A binder for this PAS domain-containing protein from an uncultured Clostridium sp. must cover a face built mostly of β-strands, where hydrocarbon side chains lie among tyrosines and a few charges. The chemical problem is to bury the nonpolar surface without stranding the polar groups beside it. All structures and effects on binding described here come from computation, not from experiment.

The target sequence is: MPLAFCVIELVFDEKGHGVDFVFRYCNEMMADVEGIPISEMINRSFYEVFENGDKKWLVTYADVALNGNKHTLTDYSPEINKHLTIYCYQPIPGYCACILIPK

The starting binder, a 75-residue helical miniprotein, is: SKEEIIKAIDELFEKNPDDFAEILGPRKLVEWYERLTGKNLSSLSAFASGEAIRELAEVFIKSLREQARELVEEN

Predicted starting complex, target first:
Amino acid sequence: MPLAFCVIELVFDEKGHGVDFVFRYCNEMMADVEGIPISEMINRSFYEVFENGDKKWLVTYADVALNGNKHTLTDYSPEINKHLTIYCYQPIPGYCACILIPK
Amino acid sequence: SKEEIIKAIDELFEKNPDDFAEILGPRKLVEWYERLTGKNLSSLSAFASGEAIRELAEVFIKSLREQARELVEEN
């Protein structure tokens, strides 16, 4: 069963508030799930990659990246027409790792 | 099943060390390794061999893999 995986880095504004994420690693299945080539995601922010504000989990990812909390989320990928279970964990402070499992 | 997911996680991280190092690049990889282990690699040349960079990637990938397995087993 192929899994999608990424590591994202929390970005802060001038006042120290987390406001965005940057993709630092994505596997090929992650590109399939998003319908975006890896080369167009790596080192790009969520605001650059997701034009319509497909950023509904930013607060949750920030909680992972800042506080080390673990989260399990569900979502839908129209690109592969599948629901996803998403496991989130902190690999190092300031980062969120996501494992996406198509259902 | 949880067992199938764990196996898929193992396969995911076994197949990616070269891709991981290539995508992340040596500077970010050294940063991650230092933050993960607490070790100081500032004296390690950023121009060290590709094998040295690959070894750093393997340490971080092993940590990512173990944390991912633990998370799935807990849920």
């Amino acid at each position: 069963m192929p899994l999608a995986f990424c590591v994202i880095e929390l970005v802060f504004d001038e006042k120290g508030h987390g406001v965005d994420f940057v993709f630092r690693y994505c596997n090929e299945m992650m590109a399939d799930v998003e319908g975006i080539p890896i080369s167009e995601m790596i080192n790009r922010s969520f605001y650059e990659v997701f034009e319509n504000g497909d950023k509904k989990w930013l607060v949750t990812y920030a909680d992972v990246a800042l506080n080390g909390n673990k989260h399990t989320l569900t979502d839908y990928s129209p690109e592969i027409n599948k629901h996803l279970t998403i496991y989130c964990y902190q690999p190092i402070p300031g980062y969120c790792a996501c494992i996406l499992i198509p259902k | 099943s949880k067992e199938e997911i764990i196996k898929a996680i193992d396969e995911l991280f076994e197949k990616n060390p070269d891709d991981f190092a290539e995508i992340l690049g040596p500077r970010k990889l050294v940063e991650w390794y230092e933050r993960l282990t607490g070790k100081n690699l500032s004296s390690l040349s950023a121009f060290a061999s590709g094998e040295a960079i690959r070894e750093l990637a393997e340490v971080f990938i092993k940590s990512l893999r173990e944390q991912a397995r633990e998370l799935v087993e807990e849920n």

Every mutation is in the binder, and each variant is built on and compared with the running best, initially the starting design.

## Variant 1: I5L and A68T

Together, I5L and A68T are predicted to be harmless. Leu5, in helix 1, keeps the contact with target Ile101 and adds target Leu3. In helix 4, Thr68 trades alanine's packing on target Tyr89 for a hydrogen bond to it and touches target Ile99, while binder Leu64 loses target Pro91. With no net benefit, neither mutation is kept.

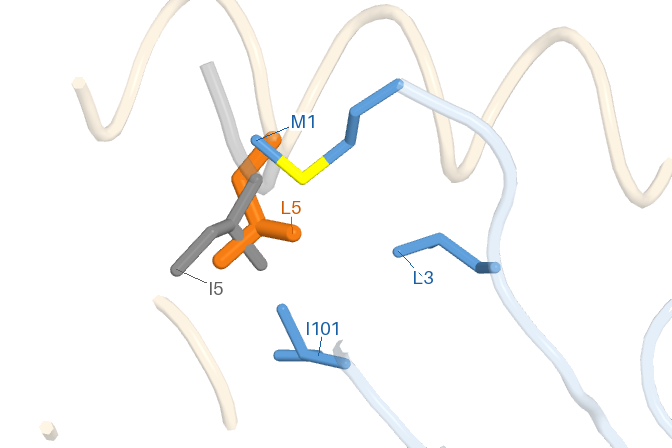
I5L near target Met1, Leu3 and Ile101, with the old side chain gray, the new one orange and target residues blue. Only one of the repeated predictions is pictured each time, with dashes for its possible hydrogen bonds; some don't hold up in repeat predictions, and the text doesn't count them.

## Variant 2: E74K

E74K is predicted to leave binding essentially unchanged. Glu74, late in helix 4, forms a salt bridge with target Lys70, whereas lysine finds no lasting partner. The ion pair seems to contribute little, perhaps because water competes for it. The running best stands.

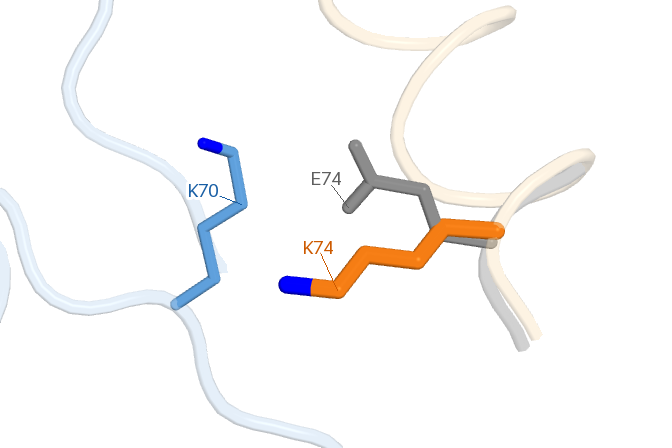
E74K beside target Lys70.

## Variant 3: Q67I and E74N

The pair Q67I and E74N is also predicted to be harmless, and is not retained. Ile67 in helix 4 rests on target Tyr89 as glutamine did, and Asn74 gives up the salt bridge. New contacts, from binder Ile9 to target Ile99 and binder Phe20 to target Phe5, bring no overall gain.

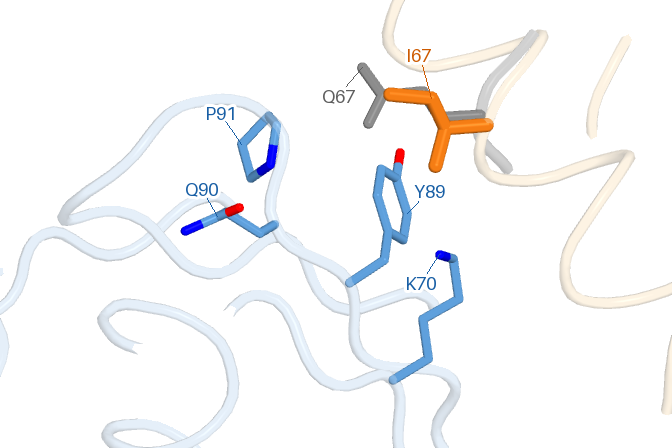
Q67I with target Lys70, Tyr89, Gln90 and Pro91.

## Variant 4: L12R and Q67R

Combining L12R with Q67R is predicted to impair binding severely, and both are dropped. Leu12 in helix 1 originally lies against target Phe5, and Gln67 against target Tyr89. The variant has no reliable placement, so its contacts cannot be read. Forcing a charge into a nonpolar contact is a plausible cause, but either arginine could be responsible.

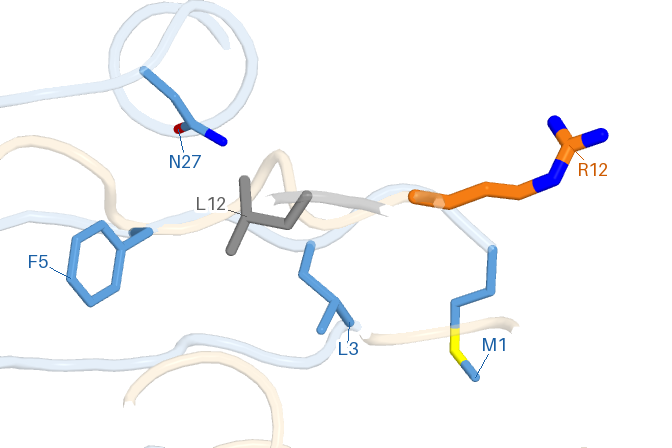
L12R laid onto the earlier design's pose, near target Met1, Leu3, Phe5 and Asn27.

## Variant 5: E4R and L12Y

E4R with L12Y is predicted to be very harmful. Glu4 in helix 1 only grazes target Met1, so suspicion falls on replacing Leu12 with a larger ring against target Phe5. No dependable model of the complex emerges to test this inference, and the pair is discarded.

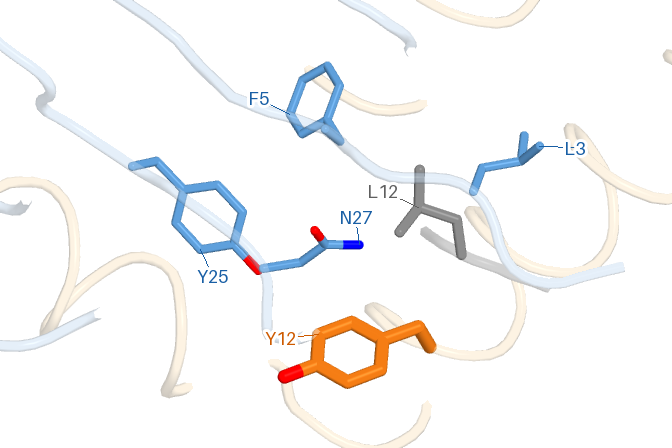
L12Y superimposed on the earlier design's pose, with target Leu3, Phe5, Tyr25 and Asn27.

## Variant 6: F60W

For F60W, the predicted effect is neutral. Phe60 in helix 4 brushes target Pro91 and Ile92, while the larger indole reaches target Val7. There appears to be room for the bulk but no reward, so phenylalanine stays.

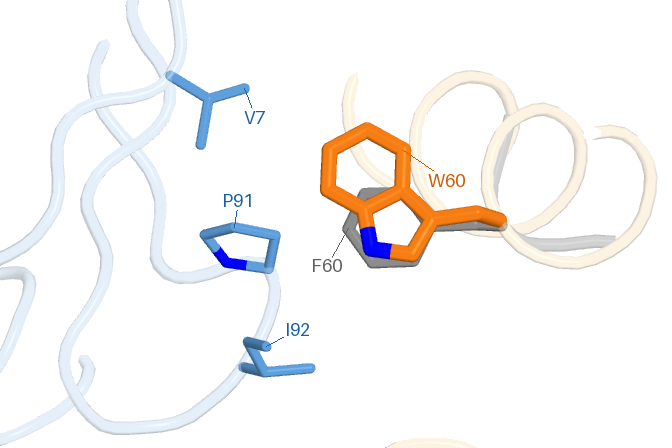
F60W among target Val7, Pro91 and Ile92.

## Variant 7: F13Q and I23F

F13Q and I23F are jointly predicted to impair binding. Phe13 in helix 1 covers target Phe5, and Ile23 in helix 2 fits against target Tyr25 and Ile42. The variant's position on the target is uncertain. Lost aromatic packing or crowding at position 23 could explain the result, and neither mutation is kept.

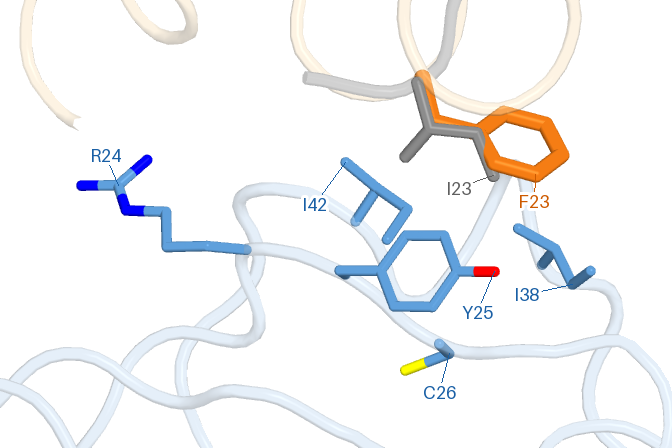
I23F with target Arg24, Tyr25, Cys26, Ile38 and Ile42.

## Variant 8: F20L and K28R

Introducing F20L and K28R is predicted to be harmless. Leu20 in helix 2 preserves the packing on target Tyr25. Like lysine, Arg28 in helix 3 lies along target Arg24 despite their like charges, but it lacks the salt bridge to target Glu9. That bridge seems dispensable here, and the running best is unchanged.

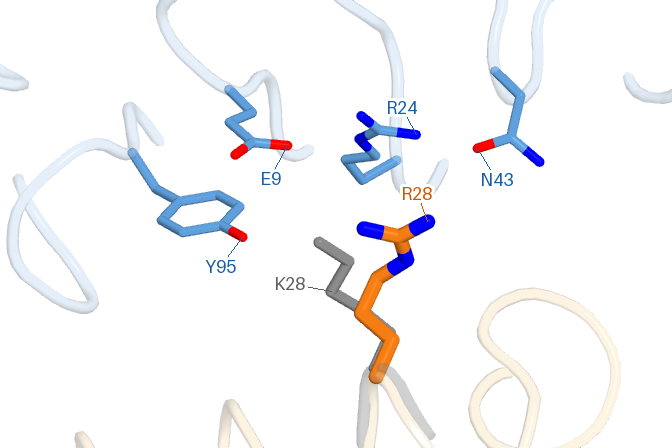
K28R near target Glu9, Arg24, Asn43 and Tyr95.

## Variant 9: D19E and L64N

D19E together with L64N is predicted to improve binding. Asp19 in helix 2 hardly reaches target Tyr25, and Glu19 makes no persistent contact. Leu64 packs on target Phe5, Tyr89 and Pro91, with a backbone hydrogen bond to Tyr89. Asn64 touches only Tyr89 in this model, and its amide offers a polar partner that suits a tyrosine. Binder Glu31 also gains a hydrogen bond to target Tyr95. The credit cannot be divided, and both mutations enter the running best.

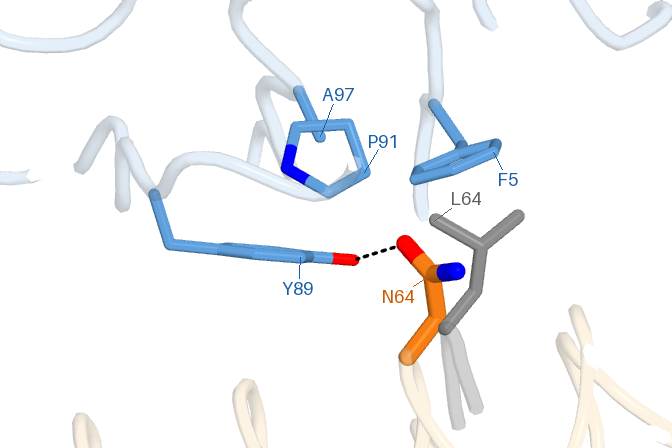
L64N with target Phe5, Tyr89, Pro91 and Ala97.

## Variant 10: K28F

On its own, K28F is predicted to be harmful. In the running best, Lys28 pairs with target Glu9, lies along Arg24 and hydrogen-bonds to Tyr95. Phenylalanine packs on the latter two but makes neither polar interaction, and binder Trp32 loses target Tyr95. Since arginine was tolerated, the site may prefer a flexible, positively charged chain. Lysine remains.

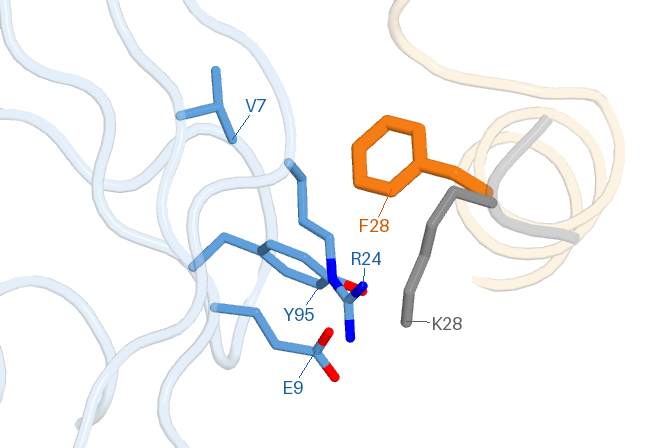
K28F amid target Val7, Glu9, Arg24 and Tyr95.

## Variant 11: K28Y and R35W

Binding is predicted to be greatly impaired by K28Y with R35W. Tyr28 hydrogen-bonds to target Arg24 and packs on it and Tyr95, but forfeits lysine's bonds to Glu9 and Tyr95. Further along helix 3, Trp35 covers target Ile92 and Pro93 without arginine's hydrogen bond to the Pro93 backbone. Ring packing appears a poor substitute for these polar contacts, and both mutations are set aside.

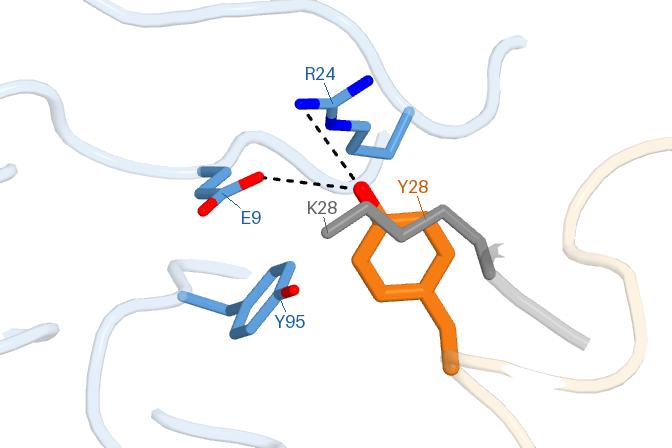
K28Y beside target Glu9, Arg24 and Tyr95.

## Variant 12: R35S and L71E

R35S plus L71E is predicted to be strongly harmful, and neither is kept. Ser35 scarcely reaches the target loop that arginine bonded to. Glu71 in helix 4 retains leucine's neighbours, target Lys70, Tyr87 and Tyr89, but may pay to shed water between the rings. Binder Trp32 also loses target Val7 and Tyr95. Either mutation could drive the decline.

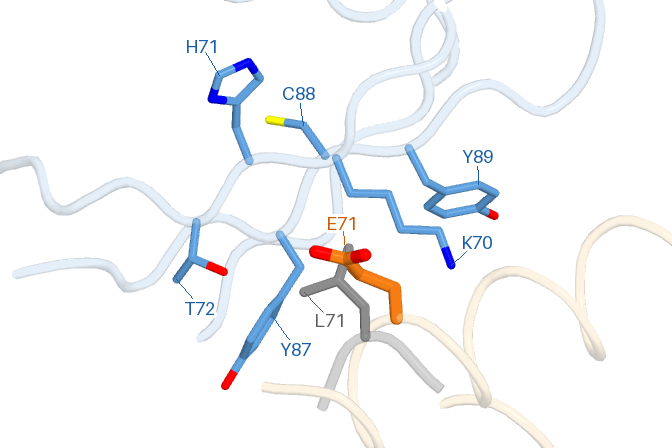
L71E with target Lys70, His71, Thr72, Tyr87, Cys88 and Tyr89.

## Variant 13: L71V

The single mutation L71V is predicted to be helpful and joins the running best. Valine touches the same target Lys70, Tyr87 and Tyr89 as leucine, and binder Glu31 gains packing on target Tyr95. The contacts offer little explanation, though a shorter nonpolar side chain may let the helices settle more comfortably.

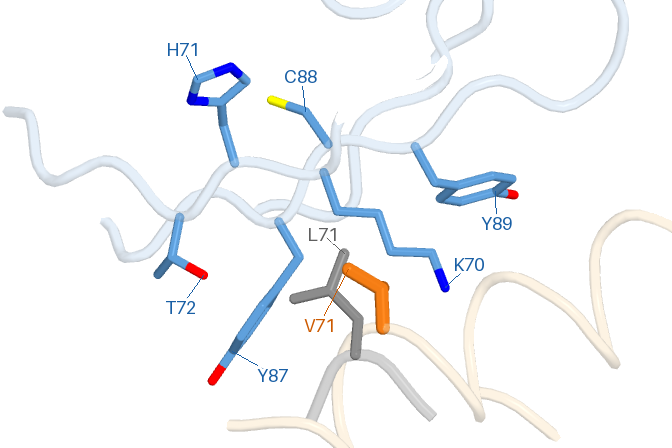
L71V with target Lys70, His71, Thr72, Tyr87, Cys88 and Tyr89.

## Variant 14: N16S

N16S is predicted to impair binding, so asparagine stays. Neither residue holds a contact with the target from this loop after helix 1. Elsewhere, binder Ile23 and Leu24 gain target Ile38 and Arg24 respectively, while binder Phe60 and Asn64 lose the target Val7 and Phe5 contacts they have in the running best. The effect is presumably indirect, perhaps through loop shape.

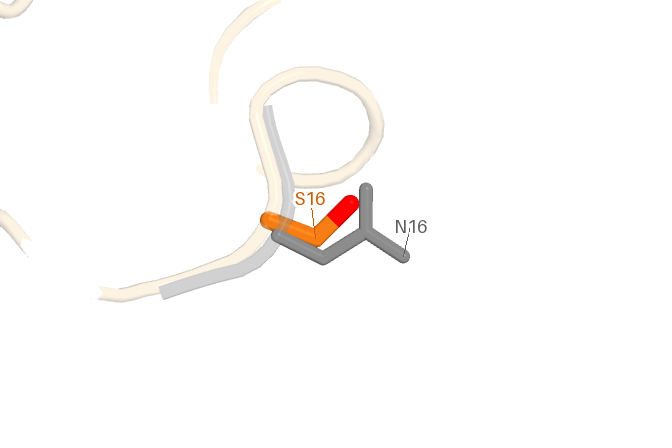
N16S, with no target residue close enough to be drawn.

## Variant 15: W32A

A large impairment of binding is predicted for W32A. Trp32 in helix 3 spans target Val7, Pro91, Ile92 and Tyr95, whereas alanine reaches only Ile92. Binder Lys28 loses its packing on target Arg24, and Glu31 its bond to target Tyr95. Gains elsewhere do not compensate, suggesting that the indole both fills this hydrophobic patch and positions its neighbours. Tryptophan is retained.

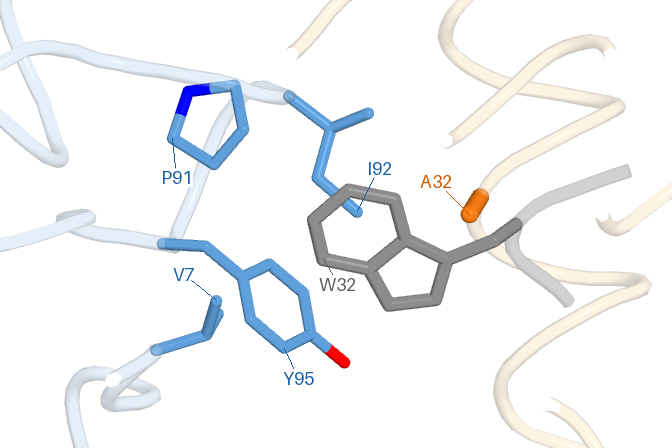
W32A with target Val7, Pro91, Ile92 and Tyr95.

## Variant 16: L12Y and R35Y

L12Y and R35Y are predicted to be harmful in combination, and are not adopted. Tyr12 keeps leucine's packing on target Leu3 and Phe5 and adds hydrogen bonds to target Tyr25 and Asn27. Tyr35 lies on target Ile92 and Pro93 but lacks the bond to the backbone. Binder Ala8 and Phe60 lose target Leu3 and Val7 respectively. Either ring may be at fault, and the added hydrogen bonds do not rescue the pair.

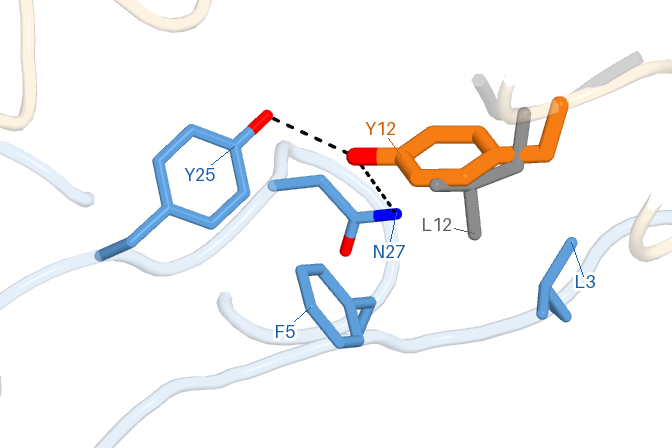
L12Y near target Leu3, Phe5, Tyr25 and Asn27.

## The design and its site

The best design overall is variant 13, carrying D19E, L64N and L71V. It is predicted to bind far better than the starting design, with a confidently modelled interface.

Its sequence is: SKEEIIKAIDELFEKNPDEFAEILGPRKLVEWYERLTGKNLSSLSAFASGEAIRELAEVFIKSNREQAREVVEEN

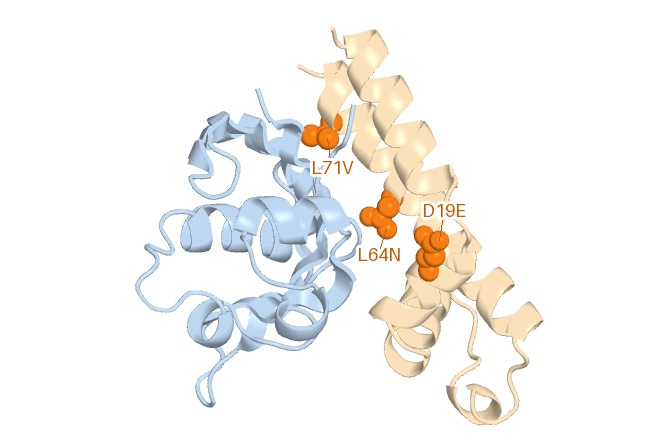
The final complex, with the target pale blue, the binder pale orange and side chains that differ from the start as orange spheres.

The predictions favor a large aromatic at binder position 32, covering target Val7, Pro91, Ile92 and Tyr95, and preserving Asn16 in the loop. Position 28 suits lysine or arginine beside target Glu9, Arg24 and Tyr95. Along target Tyr87 and Tyr89, they favor a compact valine at 71 and asparagine at 64, the latter tested only alongside Glu19.

Paired mutations more tentatively support keeping binder Leu12 and Phe13 on target Phe5, Ile23 against target Tyr25 and Ile42, and Arg35 as a donor to the target Pro93 backbone. Positions 5, 20, 60, 68 and 74 tolerate the changes tried. The predictions argue against shrinking Trp32 or putting a ring at 28 and, less certainly, against charge at 12 or 71 and rings at 12 or 35.